Biochemist: Which surface does this nanobody cover? The target is a cupin type-2 domain-containing protein from Dietzia.

Target sequence: MTFREITIEPGAGTGEHCHYGQLIAVVEQGELTHYADIHPGGVHVYSAGESIIEGAGYPHEGRNEGDEDVVLMVTYVIPEGKPLAETDLANCDH

Starting binder: EVQLQESGGGLVQAGGSLRLSCAASGSISSFSRMGWYRQAPGKQREVVAVIYSSGRTLYVDSVKGRFTISRDNAKNTVYLQMNSLKPEDTAVYYCNVEPPEWLSKGEWGKGTLVTVSS

Modelled complex:
Amino acid sequence: MTFREITIEPGAGTGEHCHYGQLIAVVEQGELTHYADIHPGGVHVYSAGESIIEGAGYPHEGRNEGDEDVVLMVTYVIPEGKPLAETDLANCDH
Amino acid sequence: EVQLQESGGGLVQAGGSLRLSCAASGSISSFSRMGWYRQAPGKQREVVAVIYSSGRTLYVDSVKGRFTISRDNAKNTVYLQMNSLKPEDTAVYYCNVEPPEWLSKGEWGKGTLVTVSS
């Protein structure tokens, strides 16, 4: 397991990517706008105090579309030897 | 730093169409994400449509089937074709692009006003 604190400035984002395992995040501050086909309408907003569970394989991105920093507390449950994020979308579910 | 300039806004009657253009001062082929947002008076800016470098597109439910996002890399331009316009589509429309780098900020255009009269 790997733990990260991620800060996303207003107007910034993660880019489209997927994971090789499960990611569990809590929004500590701000609102994260999450884009993925698994959401009704393709987008969901997570507010401070909410948790996010990202399963393996599907492409997604997170963005800060607000005016304050978004702070995420993230736990990665990723197979040993695999990167925390995969940005080559050919390696993601299609 | 890429500069973005929207055009194509204006006044149109309900049921009409407009095509918005977003001209970039440099190559758009390097951006992982390009999109259109809108801001109505008294409301926060909201996503309308997104196109990714993969070619995947995403539309907010209120515009699905009416709006189409596209890009022309040779002209460094992103488009939004808006059909079957409704008064609730009235807003300032902004173009946005995002580079592939993790947690980098994107660039915004200055906006173009679309007014849909009943």

Structural biologist: It covers a patch of strands and loops, with the target's hydrophobic I6, I8 and Y35, acidic E16, D37, E61 and E65, and basic R63. Numbering is sequential along each chain, with no antibody scheme. All structures and binding outcomes here are computed, not measured.

Biochemist: Binder L58, in CDR2, rests against target Y35 and G42. Does the nanobody bind better with L58Y?

Structural biologist: Yes, it is predicted to bind better. Tyrosine keeps those contacts, reaches target A36 and V43, and hydrogen-bonds to D37. Binder S54 and K64 also gain hydrogen bonds, to target E16 and G41, though a few other contacts lapse. A better fit against this stretch may explain the gain. This variant becomes the reference, the best design so far, on which new substitutions are made.

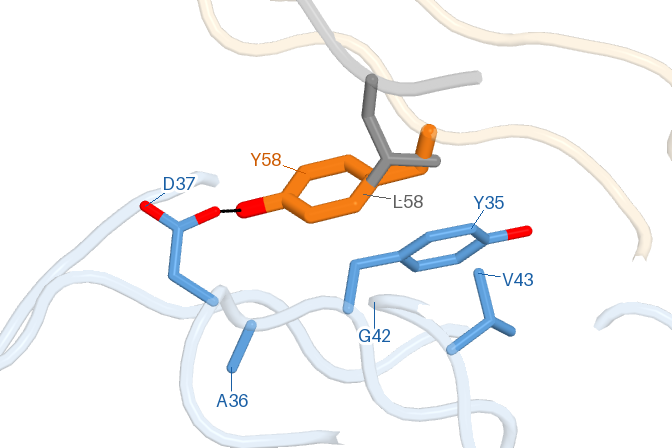
L58Y beside target Y35, A36, D37, G42 and V43, with the old side chain gray, the new one orange and target residues blue. Dashes in these pictures mark polar contacts in a single prediction; the text follows the consensus of the predictions, so the two can differ.

Biochemist: S104, in CDR3, only grazes target G11, A12 and G13. Should I expect S104A to leave binding intact, or change it?

Structural biologist: Expect it to stay intact. Alanine still skims target A12 and G13, so the hydroxyl probably contributes little. The reference keeps serine.

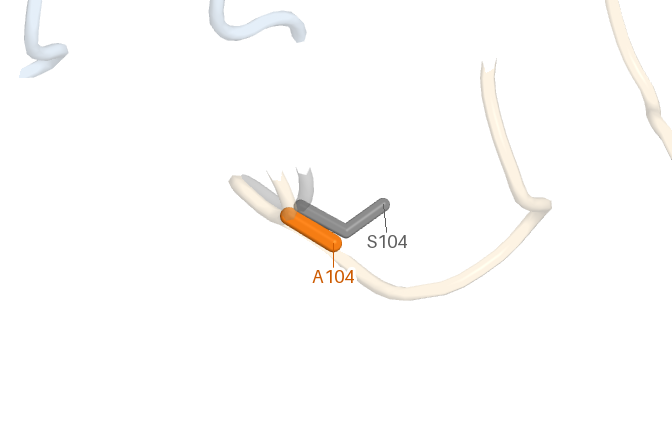
S104A, with no target residue close enough to draw.

Biochemist: In CDR2, R56 forms salt bridges with target E16 and D37, Y58 lies against target Y35, and Y59 brushes target G41 and V43. Is R56N+Y58L+Y59L a stronger binder?

Structural biologist: No, it is predicted to be weaker. Asparagine replaces the salt bridges with a hydrogen bond to target E16, and L58 gives up tyrosine's extra reach. Either loss could matter, but their effects can't be separated.

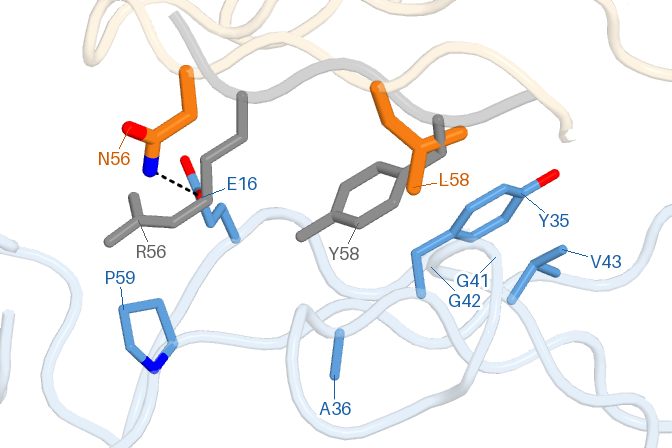
Y58L and R56N near target E16, Y35, G42 and V43.

Biochemist: Y52, in CDR2, sits against target E16 and E61, hydrogen-bonding to the latter. Would Y52N be worth keeping?

Structural biologist: No, predicted binding declines sharply. Asparagine hardly reaches either glutamate, and new hydrogen bonds from binder S53 and S54 to target E16 don't compensate. The ring probably supplies both packing surface and the reach to place its hydroxyl.

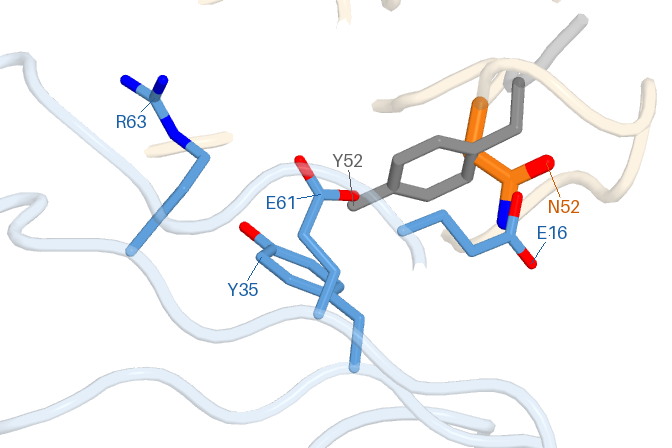
Y52N with target E16, Y35, E61 and R63.

Biochemist: R56Q replaces the arginine that pairs with target E16 and D37 and touches P59. Stronger or weaker?

Structural biologist: Weaker, in the prediction. Glutamine hydrogen-bonds to target D37, but the salt bridges vanish, as does binder Y58's bond to that aspartate. A neutral amide seems a poorer partner for this acidic pair.

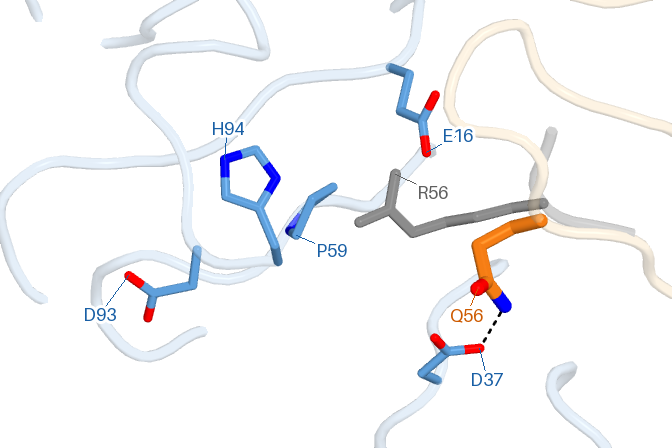
R56Q near target E16, D37 and P59.

Biochemist: In CDR3, P100 grazes target G15, while L103 rests on target I8 and shares a backbone hydrogen bond with G13. Is binding better with R56N+P100L+L103T, which also removes that arginine?

Structural biologist: No, it is predicted to be about the same. N56 hydrogen-bonds to target E16, while L100 and T103 make no lasting contact. The binder shifts, and its Y59 and D61 bond to the backbone of target G41, which may offset the losses. The reference stands.

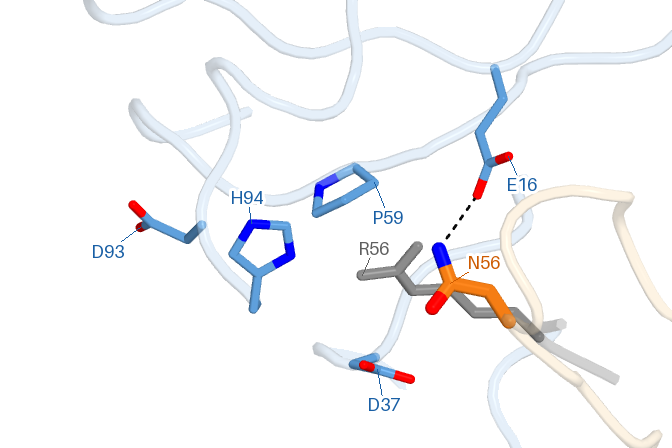
R56N near target E16, D37 and P59.

Biochemist: E101, in CDR3, has only a glancing contact with target G13. Does E101Y leave binding intact, or change it?

Structural biologist: It changes predicted binding for the worse. Tyrosine makes the same marginal contact, so the contacts don't explain the decline.

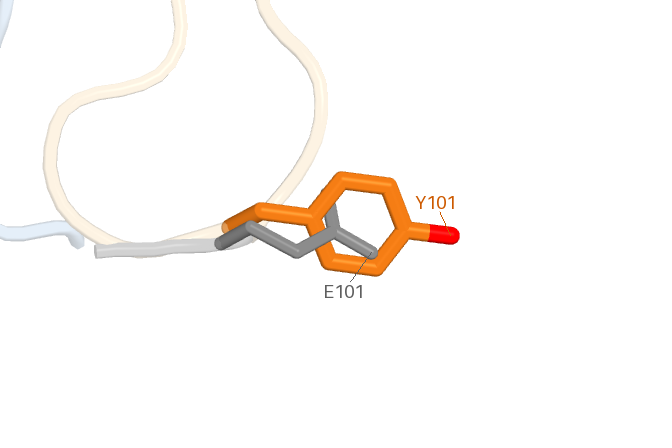
E101Y, with no target residue near enough to show.

Biochemist: Binder S54 hydrogen-bonds to target E16, beside R56's salt bridges, and CDR3's E98 pairs with target R63. Is S54N+R56K+E98M a stronger binder?

Structural biologist: No, it is modelled as weaker. Lysine keeps the bridge to target D37 but not E16, N54 loses the hydrogen bond, and methionine scarcely meets target R63. The loss of polar pairings is the likely cause, though no single substitution can be blamed.

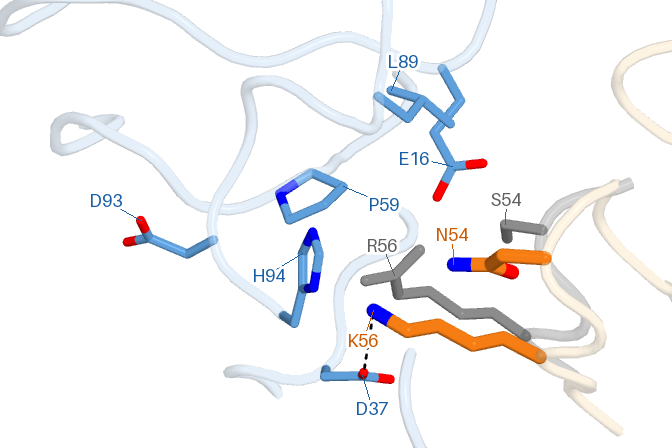
R56K and S54N near target E16, D37 and P59.

Biochemist: L103R puts a charge where leucine touches target I8 and bonds to G13. Would it be worth adopting?

Structural biologist: No, computed binding declines. Arginine hydrogen-bonds to the backbone of target T7 but loses both of leucine's interactions. A long, charged side chain probably sits poorly against that hydrophobic spot.

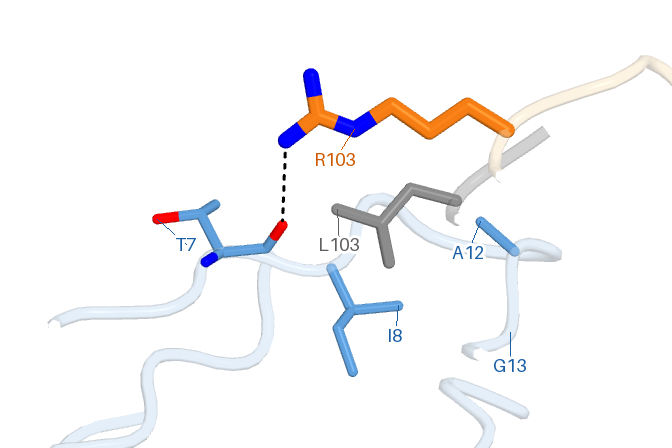
L103R with target T7, I8, A12 and G13.

Biochemist: R33, in CDR1, hydrogen-bonds to target Y35 and forms salt bridges with E61 and E65. Binder S54 bonds to target E16, and binder S104 makes little contact. Is R33W+S54T+S104R stronger or weaker?

Structural biologist: Far weaker, by prediction. The binder can't be placed reliably, so there are no new contacts to describe. Putting bulky tryptophan into arginine's charged network is a plausible cause, but the other substitutions may contribute.

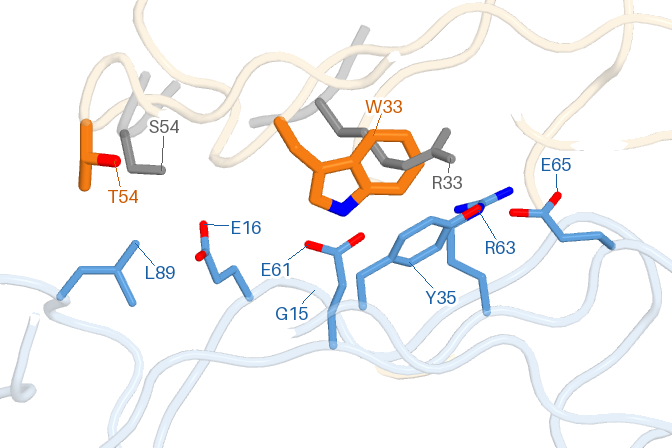
R33W and S54T with target E16, Y35, E61, R63 and E65.

Biochemist: V50, in CDR2, leans on target Y35. Does the nanobody bind better with V50D?

Structural biologist: No, predicted binding is worse. Aspartate still touches target Y35 and adds a hydrogen bond, but it lies near target E65, and binder R33 loses its bridge to target E61. Repulsion between the acids probably outweighs the new bond.

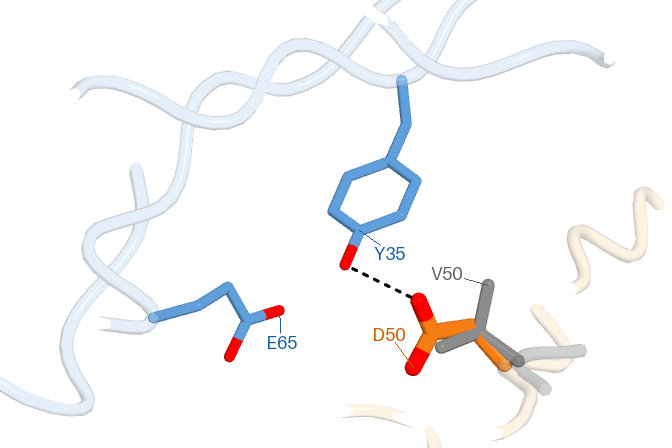
V50D beside target Y35 and E65.

Biochemist: W102, in CDR3, lies across target I6 and T14. Should I expect W102Q to preserve binding, or change it?

Structural biologist: Expect a change for the worse. Glutamine touches target T14 and bonds to its backbone, but loses I6. The broad, largely nonpolar ring seems worth more here than an added hydrogen bond.

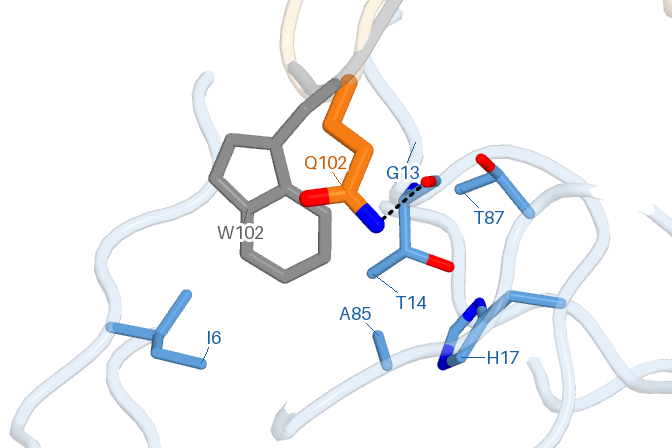
W102Q near target I6, G13 and T14.

Biochemist: L103F keeps a hydrophobic residue where leucine meets target I8 and G13. Is that variant a stronger binder?

Structural biologist: No, it is computed to be weaker. Phenylalanine retains leucine's interactions and adds packing against target G13 and T14. However, binder W102 trades target I6 for H17 and A85, and binder K105 loses packing against target E9. The larger ring may displace its neighbours.

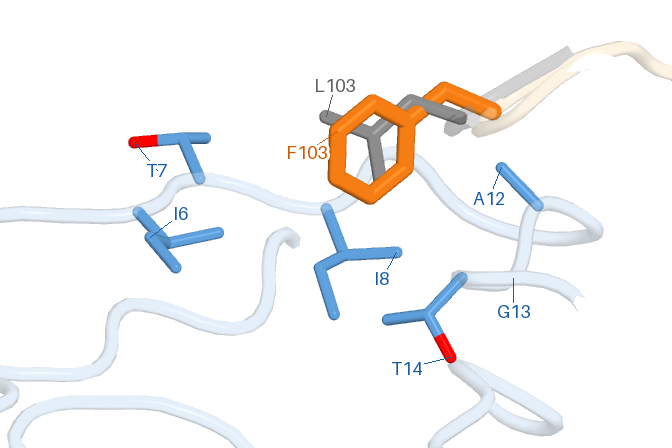
L103F with target I6, I8, G13 and T14.

Biochemist: Binder Y59 only brushes target G41 and V43. Would Y59R be worth keeping?

Structural biologist: Not especially; predicted binding barely changes. Arginine stays just as peripheral, which probably explains the tolerance, although binder K64 loses contact with target G41. The reference still carries only L58Y.

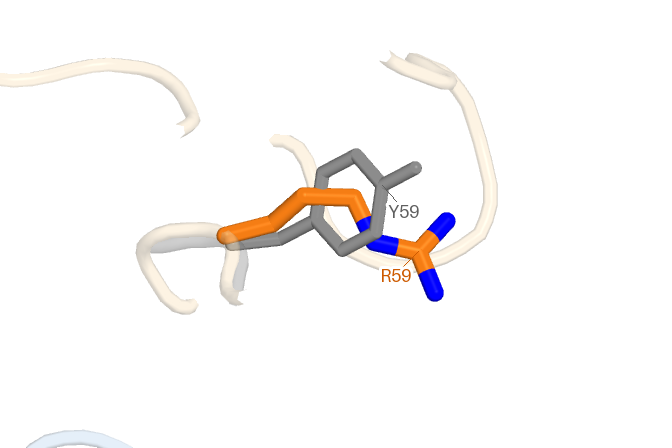
Y59R, with no target residue within drawing distance.

Biochemist: R33K+Y58V+E98Q alters the arginine pairing with target E61 and E65, the tyrosine on target Y35 and D37, and the glutamate pairing with target R63. Stronger or weaker?

Structural biologist: Much weaker in the prediction, with no dependable bound arrangement. Lysine has less hydrogen-bonding reach, valine is smaller and glutamine is uncharged, so several anchors may weaken together. Their individual shares are unknown.

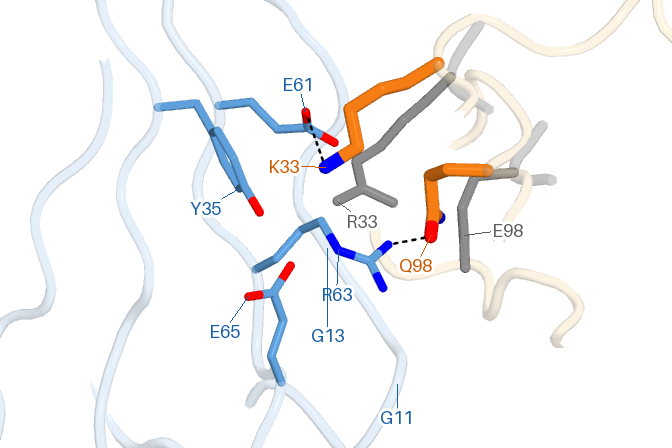
R33K and E98Q with target Y35, E61, R63 and E65.

Biochemist: T57, in CDR2, has no lasting target contact, while binder Y59 skims target G41 and V43, and binder P100 skims target G15. Is binding better with T57I+Y59S+P100G?

Structural biologist: Yes, it is predicted to be better, and all three enter the reference. I57 still lacks a steady contact, S59 grazes target G41, and G100 grazes target T14 and G15. Binder K105 gains packing against target A12, but the contacts don't really explain the improvement. Glycine might let CDR3 settle more easily, though its effect isn't isolated.

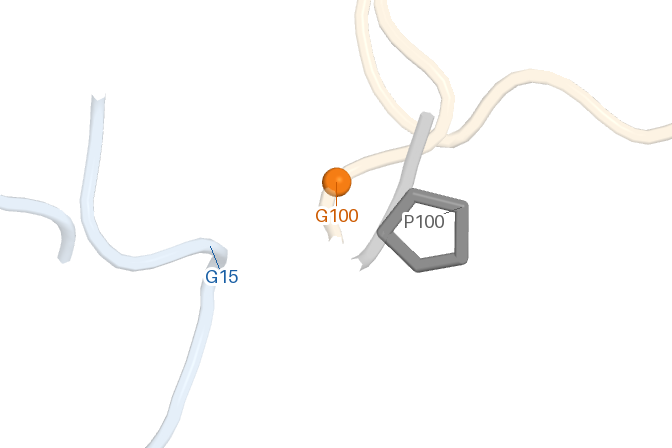
P100G beside target G15.

Biochemist: Binder Y58 now touches target Y35, A36, G42 and V43 and hydrogen-bonds to D37. Should Y58I leave binding intact, or change it?

Structural biologist: Predicted binding stays about intact. Isoleucine touches only target Y35 and G42, while binder framework residue V47 regains contact with that tyrosine. So the bonds to target D37 seem dispensable in this background. Leucine made similar contacts, which leaves isoleucine's parity with tyrosine unexplained. The reference keeps Y58.

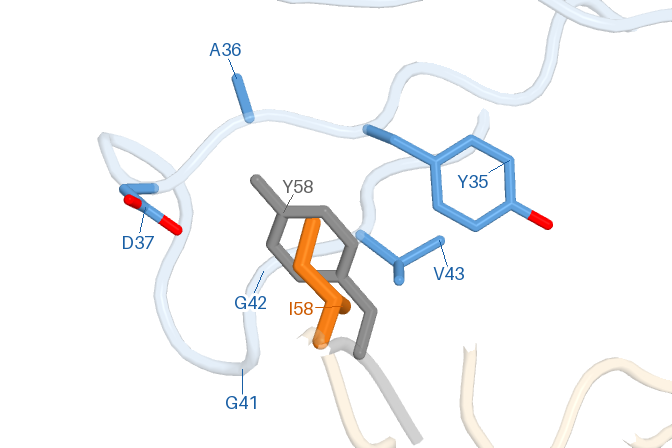
Y58I with target Y35, A36, D37, G42 and V43.

Biochemist: G106, in CDR3, makes no consistent contact with the target. Is G106D a stronger binder?

Structural biologist: Yes, it is predicted to be stronger, and becomes the reference. Aspartate forms a salt bridge with target R63 and settles against G11, bonding backbone to backbone. Binder K105 gives up its bridge to target E9 and contact with A12, but bonds to the backbone of target P10. Charge and backbone pairing probably secure this end of CDR3 together.

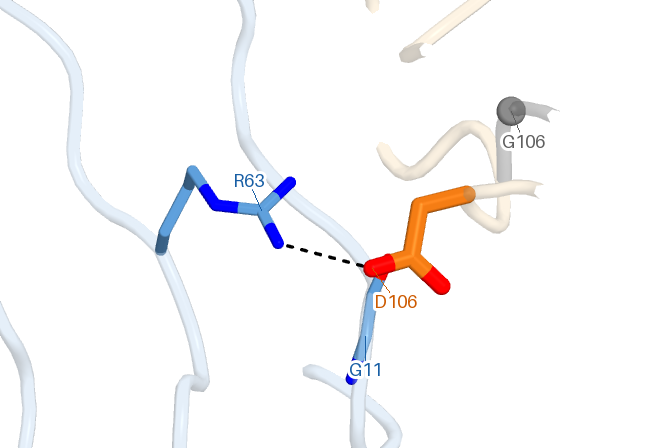
G106D with target G11 and R63.

Biochemist: Binder L103 still rests on target I8 and bonds to G13. Would L103Q be worth keeping?

Structural biologist: No, modelled binding declines. Glutamine keeps both interactions and adds a hydrogen bond to the backbone of target T7, so the contacts offer little explanation. Burying a polar amide against isoleucine may cost more than the bond returns.

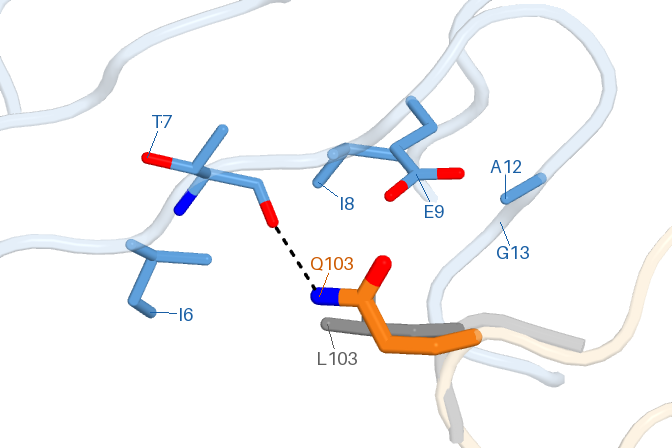
L103Q with target T7, I8 and G13.

Biochemist: Which design comes out best overall?

Structural biologist: The one carrying T57I+Y59S+P100G together with L58Y and G106D. It is predicted to bind far better than the start, with a confidently modelled interface.

Final binder: EVQLQESGGGLVQAGGSLRLSCAASGSISSFSRMGWYRQAPGKQREVVAVIYSSGRIYSVDSVKGRFTISRDNAKNTVYLQMNSLKPEDTAVYYCNVEPGEWLSKDEWGKGTLVTVSS

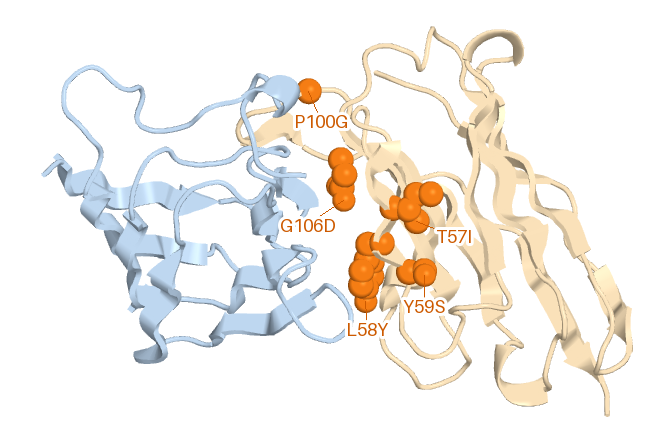
The whole final complex, with the target pale blue, the binder pale orange and side chains that differ from the start as orange spheres.

Biochemist: What does this target want from a binder?

Structural biologist: The predictions favor matched charges alongside well-fitted packing. On the binder, that means tyrosine at 52 against target E16 and E61, arginine at 56 for target E16 and D37, and aspartate at 106 for target R63. Binder R33 and E98 also look worth preserving for their salt bridges, though the evidence comes only from combined substitutions.

For packing, they favor tryptophan at binder position 102 over target I6 and T14, and leucine at 103 against target I8, with CDR3's backbone bonded to target G11, G13 and G15. At binder position 58, tyrosine beats leucine, although isoleucine does about as well in a later background.

They disfavor shortening the binder's Y52 or W102 to an amide, placing an acid at 50 near target E65, or putting tyrosine at 101. Replacing binder R56 or L103 is tolerated only in a variant that shifts on the target. Otherwise, position 103 wants a moderately sized hydrophobic side chain, and a larger or polar one lowers predicted binding even when it adds contacts.